The binder covers a largely hydrophobic patch on a universal stress protein family member from Actinomycetes. An exposed strand edge runs through the middle, with a leucine-rich helix on one side and, on the other, a tryptophan-bearing helix fringed by charged residues.

Target sequence: MSEQDQEQTPPPADGWVVVAWTPDEFGDAALEHGIAWAREGGRGVAVVNGTRGDALVDERFAAPAGLADLAERLRGTGLPHVVRQEMGRDVAEQVLDVAAELSARLVVVGLRHRSPVGKLLMGSVAQRILLTAECPVLAVKPGERPA

Starting binder: SIRAEIYKELKEEDPELLELYEDFAFNMNLMVPGLSKEERKEARKDAKKSYKKFYKELKKSGSPVLEKFEKEFVNGFDKTHEEAWDEYDKLN

Structure prediction before any mutation:
Amino acid sequence: MSEQDQEQTPPPADGWVVVAWTPDEFGDAALEHGIAWAREGGRGVAVVNGTRGDALVDERFAAPAGLADLAERLRGTGLPHVVRQEMGRDVAEQVLDVAAELSARLVVVGLRHRSPVGKLLMGSVAQRILLTAECPVLAVKPGERPA
Amino acid sequence: SIRAEIYKELKEEDPELLELYEDFAFNMNLMVPGLSKEERKEARKDAKKSYKKFYKELKKSGSPVLEKFEKEFVNGFDKTHEEAWDEYDKLN
């Protein structure tokens, strides 16, 4: 399938959401919310999947088959979209670079941790995104449905 | 980005000031599904409080970060937050 790991020119869109995606329930929850946000306004969805590349195995970095499935799902939405996959750089930087390129209005991340005392406890990628993003960051858990 | 530069410079220069910036940035950027209108109002109040606390200490510090911070945040902080929630509410 035509996977767009290196799509250079994103299609025209009236606003963009960037999804920090992993091929698991956390990434899928973030993707569902991103698609819902984009559908309501005819906006684009940019999906970022990355790894720093410093571990022998990173299950959060999608294999080619997983990327092909993702691309087919995005084509099924009928929305403008782009998929960016990269290894060898900090994942939060990858997400934020795409968000800056597209002038994203929203970044969506999955929550992996929550403090029992009511404060959010996030993974390091999500935290770095929150601290340096130039737009709001929607943090979602599996099972939180977009309206 | 300017916000990434601010973070990096504070991390290198002043860990106590960095903590205040982190509180502000966290409160400013975070959206969580399912917040009531009252909870959003409290979140905005927290963001304003942490903004004022950080800005006051930044001005006292003499840090060169001040110019970058004023350029990045003074004109857009409250408006951007409201616009994001308005757009999210369209999702129902």

Nothing here is measured: the structures are computed, and each change in binding reflects how a model judges that variant's interface.

At the start, the binder's N29 and M31 pair backbone to backbone with the target strand at V137 and A139. Binder helices 1 and 2 cover the target's L130 to E134, while helix 5 lies across target P136 and reaches W37. Each step mutates the incumbent, the best design so far, and is compared with it.

Step 1 makes R3E and L30I, and the result is a far poorer predicted binder. The model cannot place it reliably. Binder R3, in helix 1, had rested on target T132, A133 and E134 and hydrogen-bonded to the A133 backbone, while loop residue L30 lay against target L120 and L130. A glutamate near E134 may be repelled, though either mutation could be responsible.

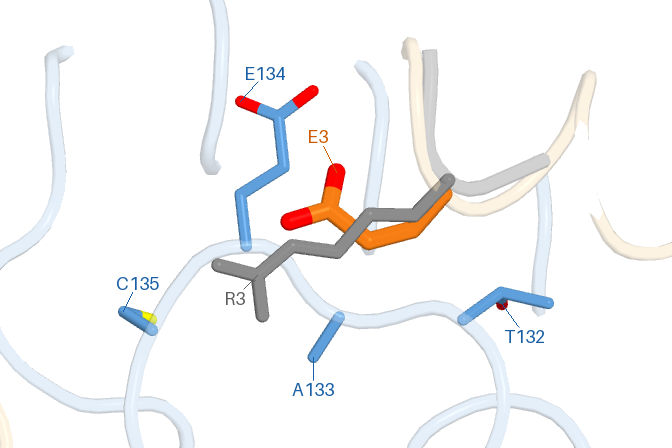
R3E beside target T132, A133, E134 and C135, with the old side chain gray, the new one orange and target residues blue. Here and below, any dashes link polar atoms that lie close in one sampled model; the text goes by what most predictions agree on, which may be fewer bonds.

Step 2, R3Y with N92F, also gives a far poorer predicted binder. Again no dependable pose emerges. Tyrosine lacks arginine's charge and flexible reach toward the target's A133 backbone, and phenylalanine replaces the binder's terminal asparagine, which touched target A147.

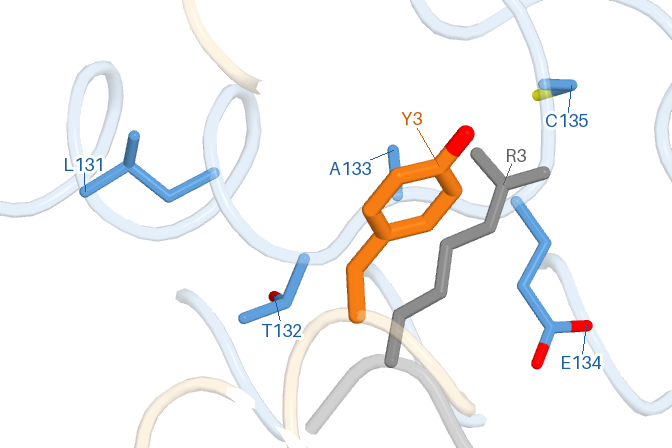
R3Y, laid onto the earlier design's pose, near target L131 to C135.

Step 3 combines V32W with N92F and leaves predicted binding about the same. In the binder's loop, V32 only grazed the target, whereas W32 meets target L111 and A139. Binder F92 trades target A147 for H33. The added aromatic contacts bring no net gain, but tolerance of N92F here points to R3Y as the likelier problem in step 2.

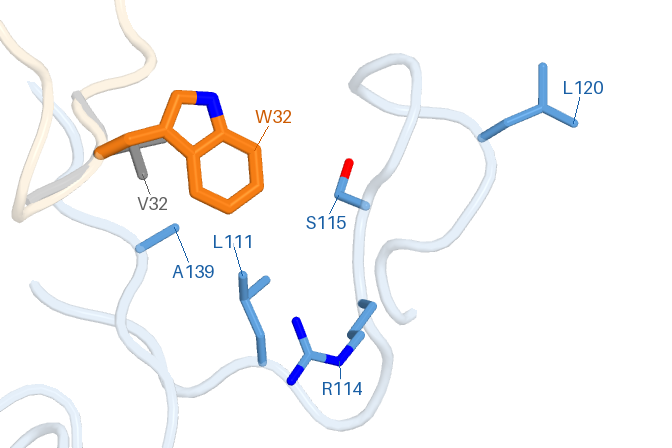
V32W among target L111, R114, S115, L120 and A139.

With H81N and A84I, step 4 yields a better predicted binder. Both sit in helix 5. H81 had no steady contact, but N81 settles against target P136, and I84 keeps alanine's contact with P136 while extending to R105. The pair plausibly fits the helix more snugly around the proline, though neither mutation can be credited alone. Both carry forward in the new incumbent.

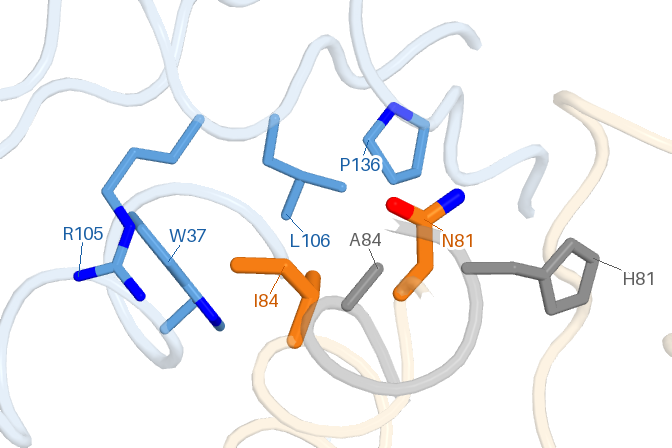
A84I and H81N with target W37, R105, L106 and P136.

Step 5 introduces N29Q and K90L, making a far poorer predicted binder. At the end of helix 2, Q29 retains asparagine's hydrogen bonds to the target backbone at L130, A133 and V137 and adds one to C135. Binder position 90 has no steady contact before or after. The contacts do not explain the drop, although the longer amide may sit less comfortably.

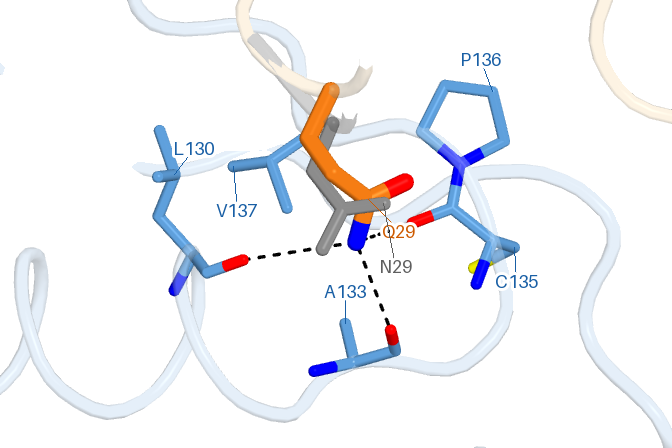
N29Q beside target L130, A133, C135, P136 and V137.

A far poorer predicted binder also comes from step 6, M31F with L91F. Binder F31 keeps the strand pairing and target L138 but loses methionine's contacts with L106 and P136. In helix 5, residue 91 moves from target A36 and W37 to W37, L106 and P136, while binder Y88 loses H33 and L138 of the target. Rigid rings may crowd a space that flexible methionine fills well.

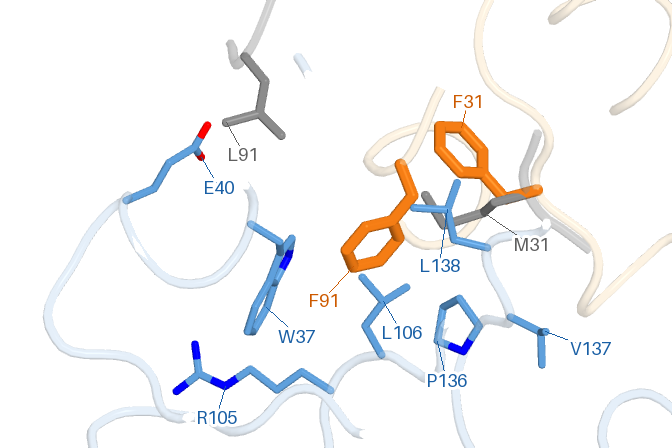
M31F and L91F near target W37, L106, P136 and L138.

Step 7 pairs E22R with L30F and is a far poorer predicted binder. Binder residue 22, in helix 2, stays on target L131 despite its reversed charge. F30 adds target M122 and A139 to leucine's contact with L130, but the binder's P33 leaves target L138. The larger ring may disturb the loop that pairs with the strand.

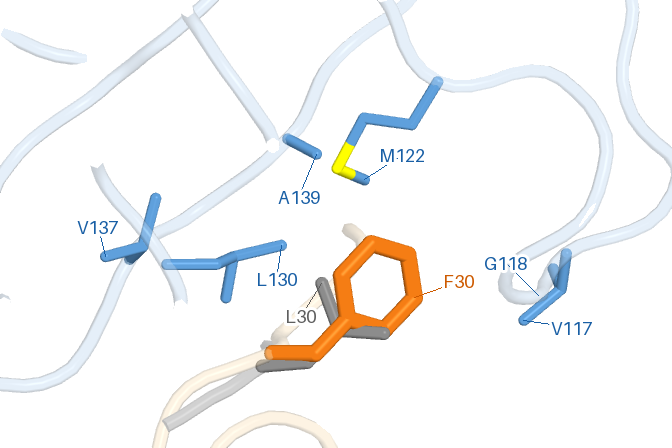
L30F among target V117, M122, L130, V137 and A139.

In step 8, R3T and M31I produce a far poorer predicted binder. Its position on the target is uncertain. Threonine is probably too short to replace arginine's hydrogen bond to the target's A133 backbone, and branched isoleucine may not match methionine's reach across target L106, P136 and L138.

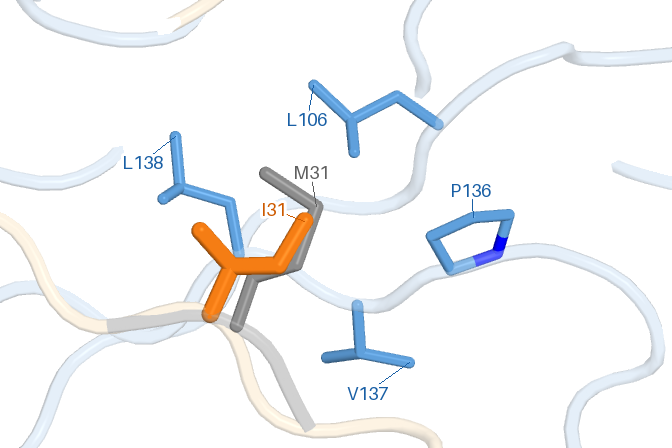
M31I with target L106, P136, V137 and L138.

Step 9 tries R3Q and F26Y, another far poorer predicted binder. Binder Q3 preserves arginine's contacts with target T132, A133 and E134 and adds a backbone hydrogen bond to E134. In helix 2, Y26 keeps target L130 but loses L131. Removing the positive charge near E134 could matter, as could adding a hydroxyl beside leucines.

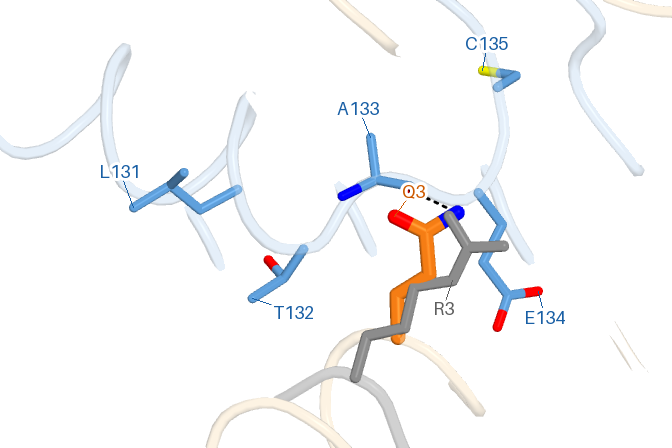
R3Q beside target L131 to C135.

R3F and L91M, in step 10, likewise make a far poorer predicted binder. No reliable pose remains to show whether M91 takes over leucine's place on target A36 and W37. Phenylalanine at binder position 3 offers neither charge nor a side-chain hydrogen bond, consistent with the earlier arginine replacements.

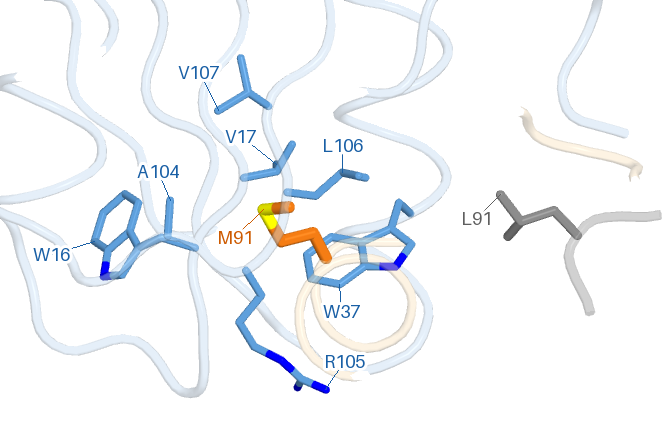
L91M, laid onto the earlier design's pose, near target W37, R105 and L106.

Step 11 brings E22Q and N81L, and the design is a far poorer predicted binder. Binder Q22 still lies on target L131, but L81 gives up asparagine's contact with P136. Binder I84 also loses target R105, and Y88 its hydrogen bond to target H33, suggesting that helix 5 sits less well.

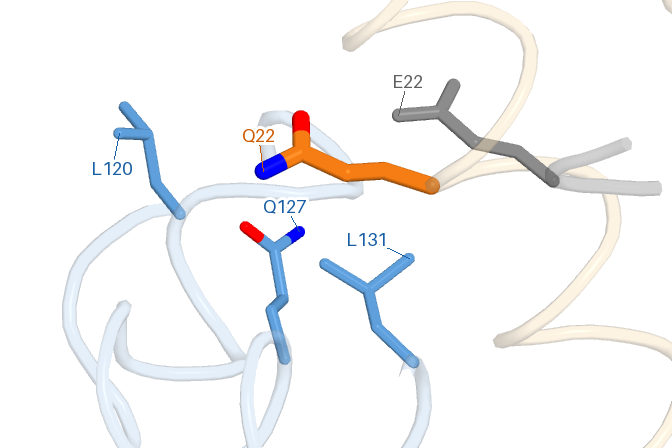
E22Q near target L120, Q127 and L131.

Step 12, Y7S with D23W, is a poorer predicted binder. In helix 1, serine cannot reach target L131 as tyrosine did. In helix 2, tryptophan removes the salt bridge between binder D23 and target K119 and finds no steady partner. These losses probably outweigh new contacts from binder F26 and L30 to target M122 and L120.

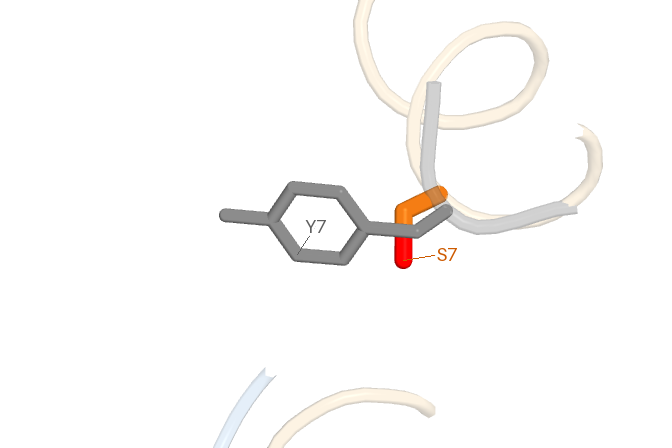
Y7S, with the old binder laid onto the new pose and no target residue close enough to draw.

For step 13, V32A and E83L give a far poorer predicted binder. The model finds no trustworthy placement. Binder V32 only brushed target L138 and A139, and E83, in helix 5, only brushed R105, so direct contacts explain little. Loop shape or longer-range attraction to R105 may be involved.

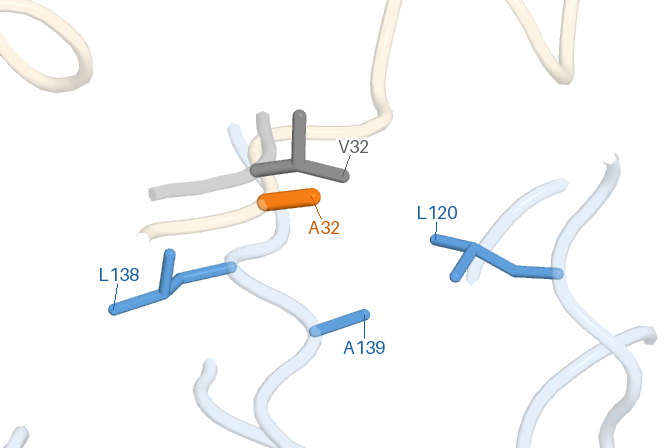
V32A near target L120, L138 and A139.

Step 14 combines N81L and L91K into a poorer predicted binder. Binder L81 again fails to hold target P136. K91 abandons leucine's packing on target A36 and W37 and scarcely reaches E40 and A147, so its positive charge finds no firm partner.

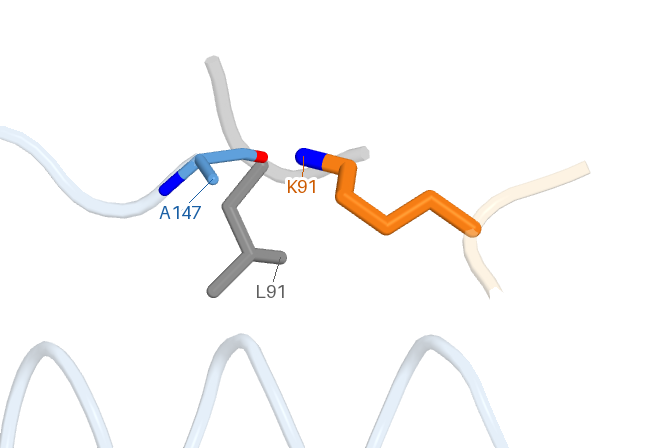
L91K and target A147, with the old binder laid onto the new pose.

Y7W and M31I make step 15 a poorer predicted binder. Although larger than tyrosine, binder W7 only skims target L131 and T132. I31 maintains the strand pairing and contacts with target P136 and L138 but loses L106. Since M31I can retain a pose, R3T looks the likelier cause of its loss in step 8.

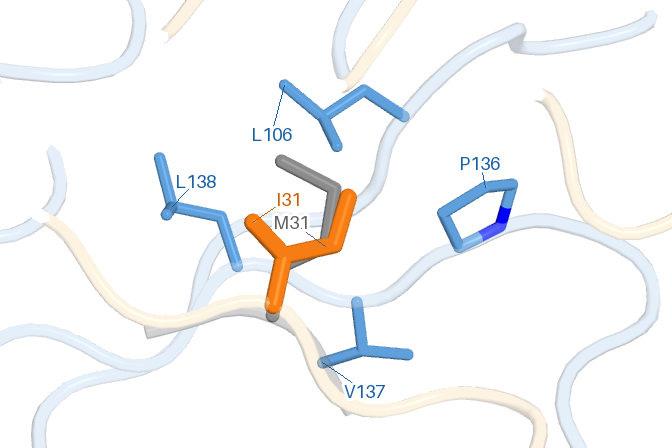
M31I against target L106, P136, V137 and L138.

Step 16 makes N29Y and I84W, resulting in a poorer predicted binder. The pose shifts. Binder Y29 loses asparagine's hydrogen bonds to the target's L130, A133 and V137 backbone, and W84 loses isoleucine's contacts with target R105 and P136. Both rings may be too bulky for these close-fitting sites.

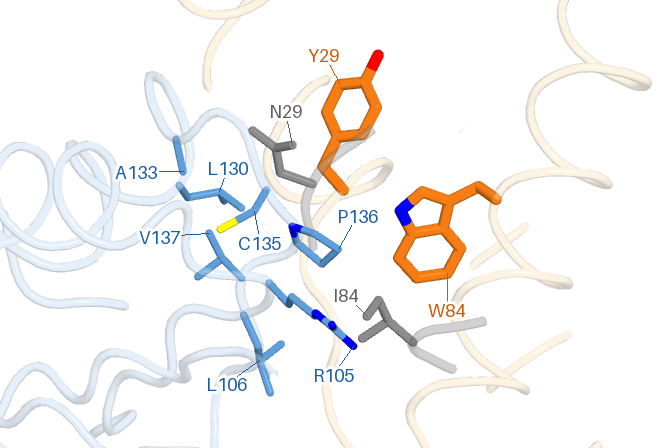
N29Y and I84W near target R105, L130, A133, P136 and V137.

Step 17, E72Y with L91Y, is also a poorer predicted binder. In helix 4, Y72 turns a like-charge encounter with target E134 into a hydrogen bond, while Y91 keeps target W37 and swaps A36 for L138 and A147. However, binder N81, I84 and E87 lose target P136, R105 and R43, respectively, which may cancel those gains.

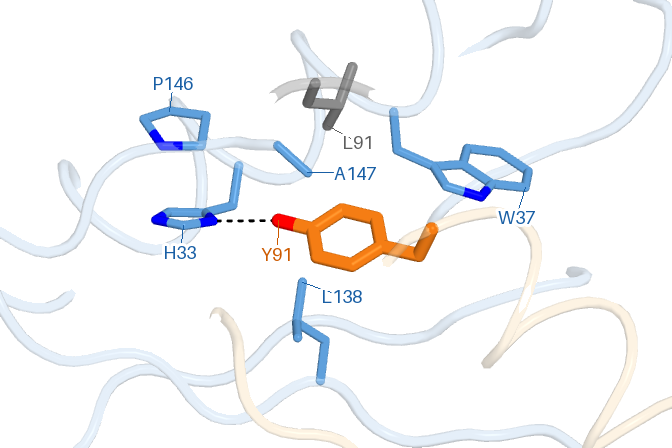
L91Y near target H33, W37, L138 and A147, with the old binder laid onto the new pose.

A poorer predicted binder follows from E72D and E87L in step 18. Binder D72 still places a negative charge near target E134. In helix 5, L87 gains packing on target W37 but forfeits glutamate's salt bridges to R43 and R105, apparently a poor exchange beside these arginines.

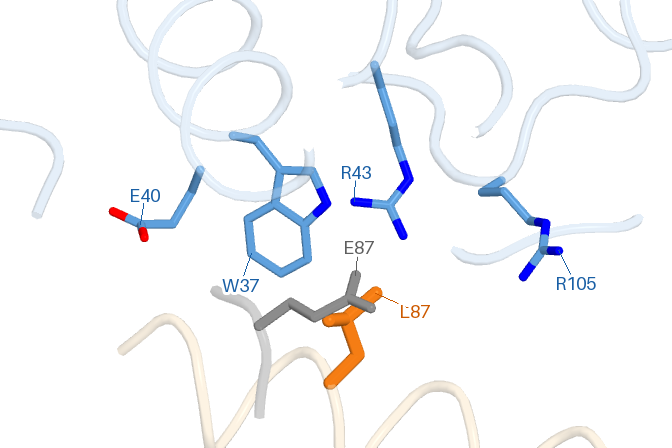
E87L among target W37, E40, R43 and R105.

Step 19 makes A25M and L91R, and the result is a far better predicted binder. In helix 2, M25 keeps alanine's contact with target L131 and offers it more hydrophobic surface. R91 lies against target W37 and E40, where arginine's flat, charged end could suit both ring and acid better than lysine did. Binder M31 and I84 also gain W37, and E83 takes over the salt bridge to target R105 from E87. Binder Y88 loses its hydrogen bond to target H33, so that bond appears dispensable. The mutations share the credit, and both are kept.

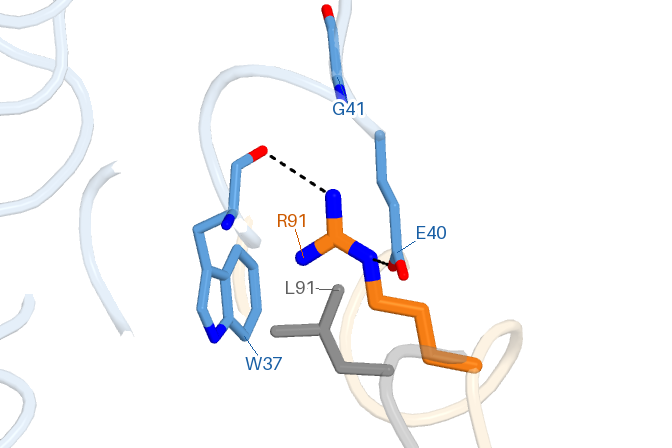
L91R beside target W37, E40 and G41, with the old binder laid onto the new pose.

The best design carries A25M, H81N, A84I and L91R. It is a far better predicted binder than the start, and its interface is modelled with confidence.

Final binder: SIRAEIYKELKEEDPELLELYEDFMFNMNLMVPGLSKEERKEARKDAKKSYKKFYKELKKSGSPVLEKFEKEFVNGFDKTNEEIWDEYDKRN

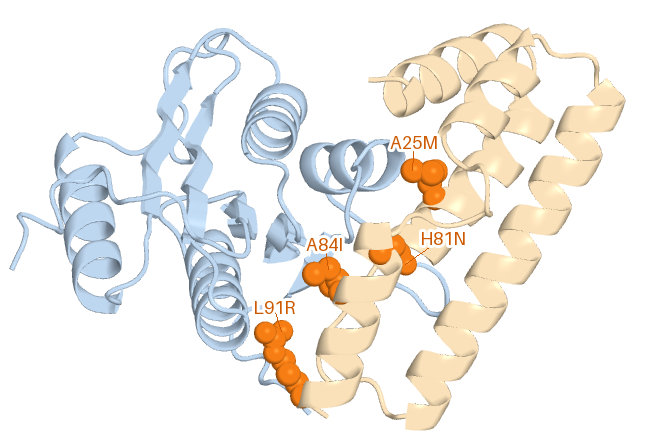
The whole final complex, with the target pale blue, the binder pale orange and side chains that differ from the start as orange spheres.

Because the mutations came in pairs, preferences at single positions remain inferences. At the center, the predictions favor backbone pairing with target V137 and A139, a compact asparagine at binder position 29 to bond with the target backbone, and a flexible methionine at 31 to span target W37, L106, P136 and L138. On one flank, they favor arginine at binder position 3 beside target A133 and E134, binder Y7, M25, F26 and L30 covering target L130 and L131, and an aspartate at binder position 23 facing target K119.

On the other flank, they favor binder N81 and I84 around target P136, glutamates at binder positions 83 and 87 for target R105 and R43, and arginine at binder position 91 against target W37 and E40. They disfavor replacing binder R3, removing those salt bridges, or putting aromatic rings at binder positions 29 to 31, 84 or 91, even where a ring adds contacts.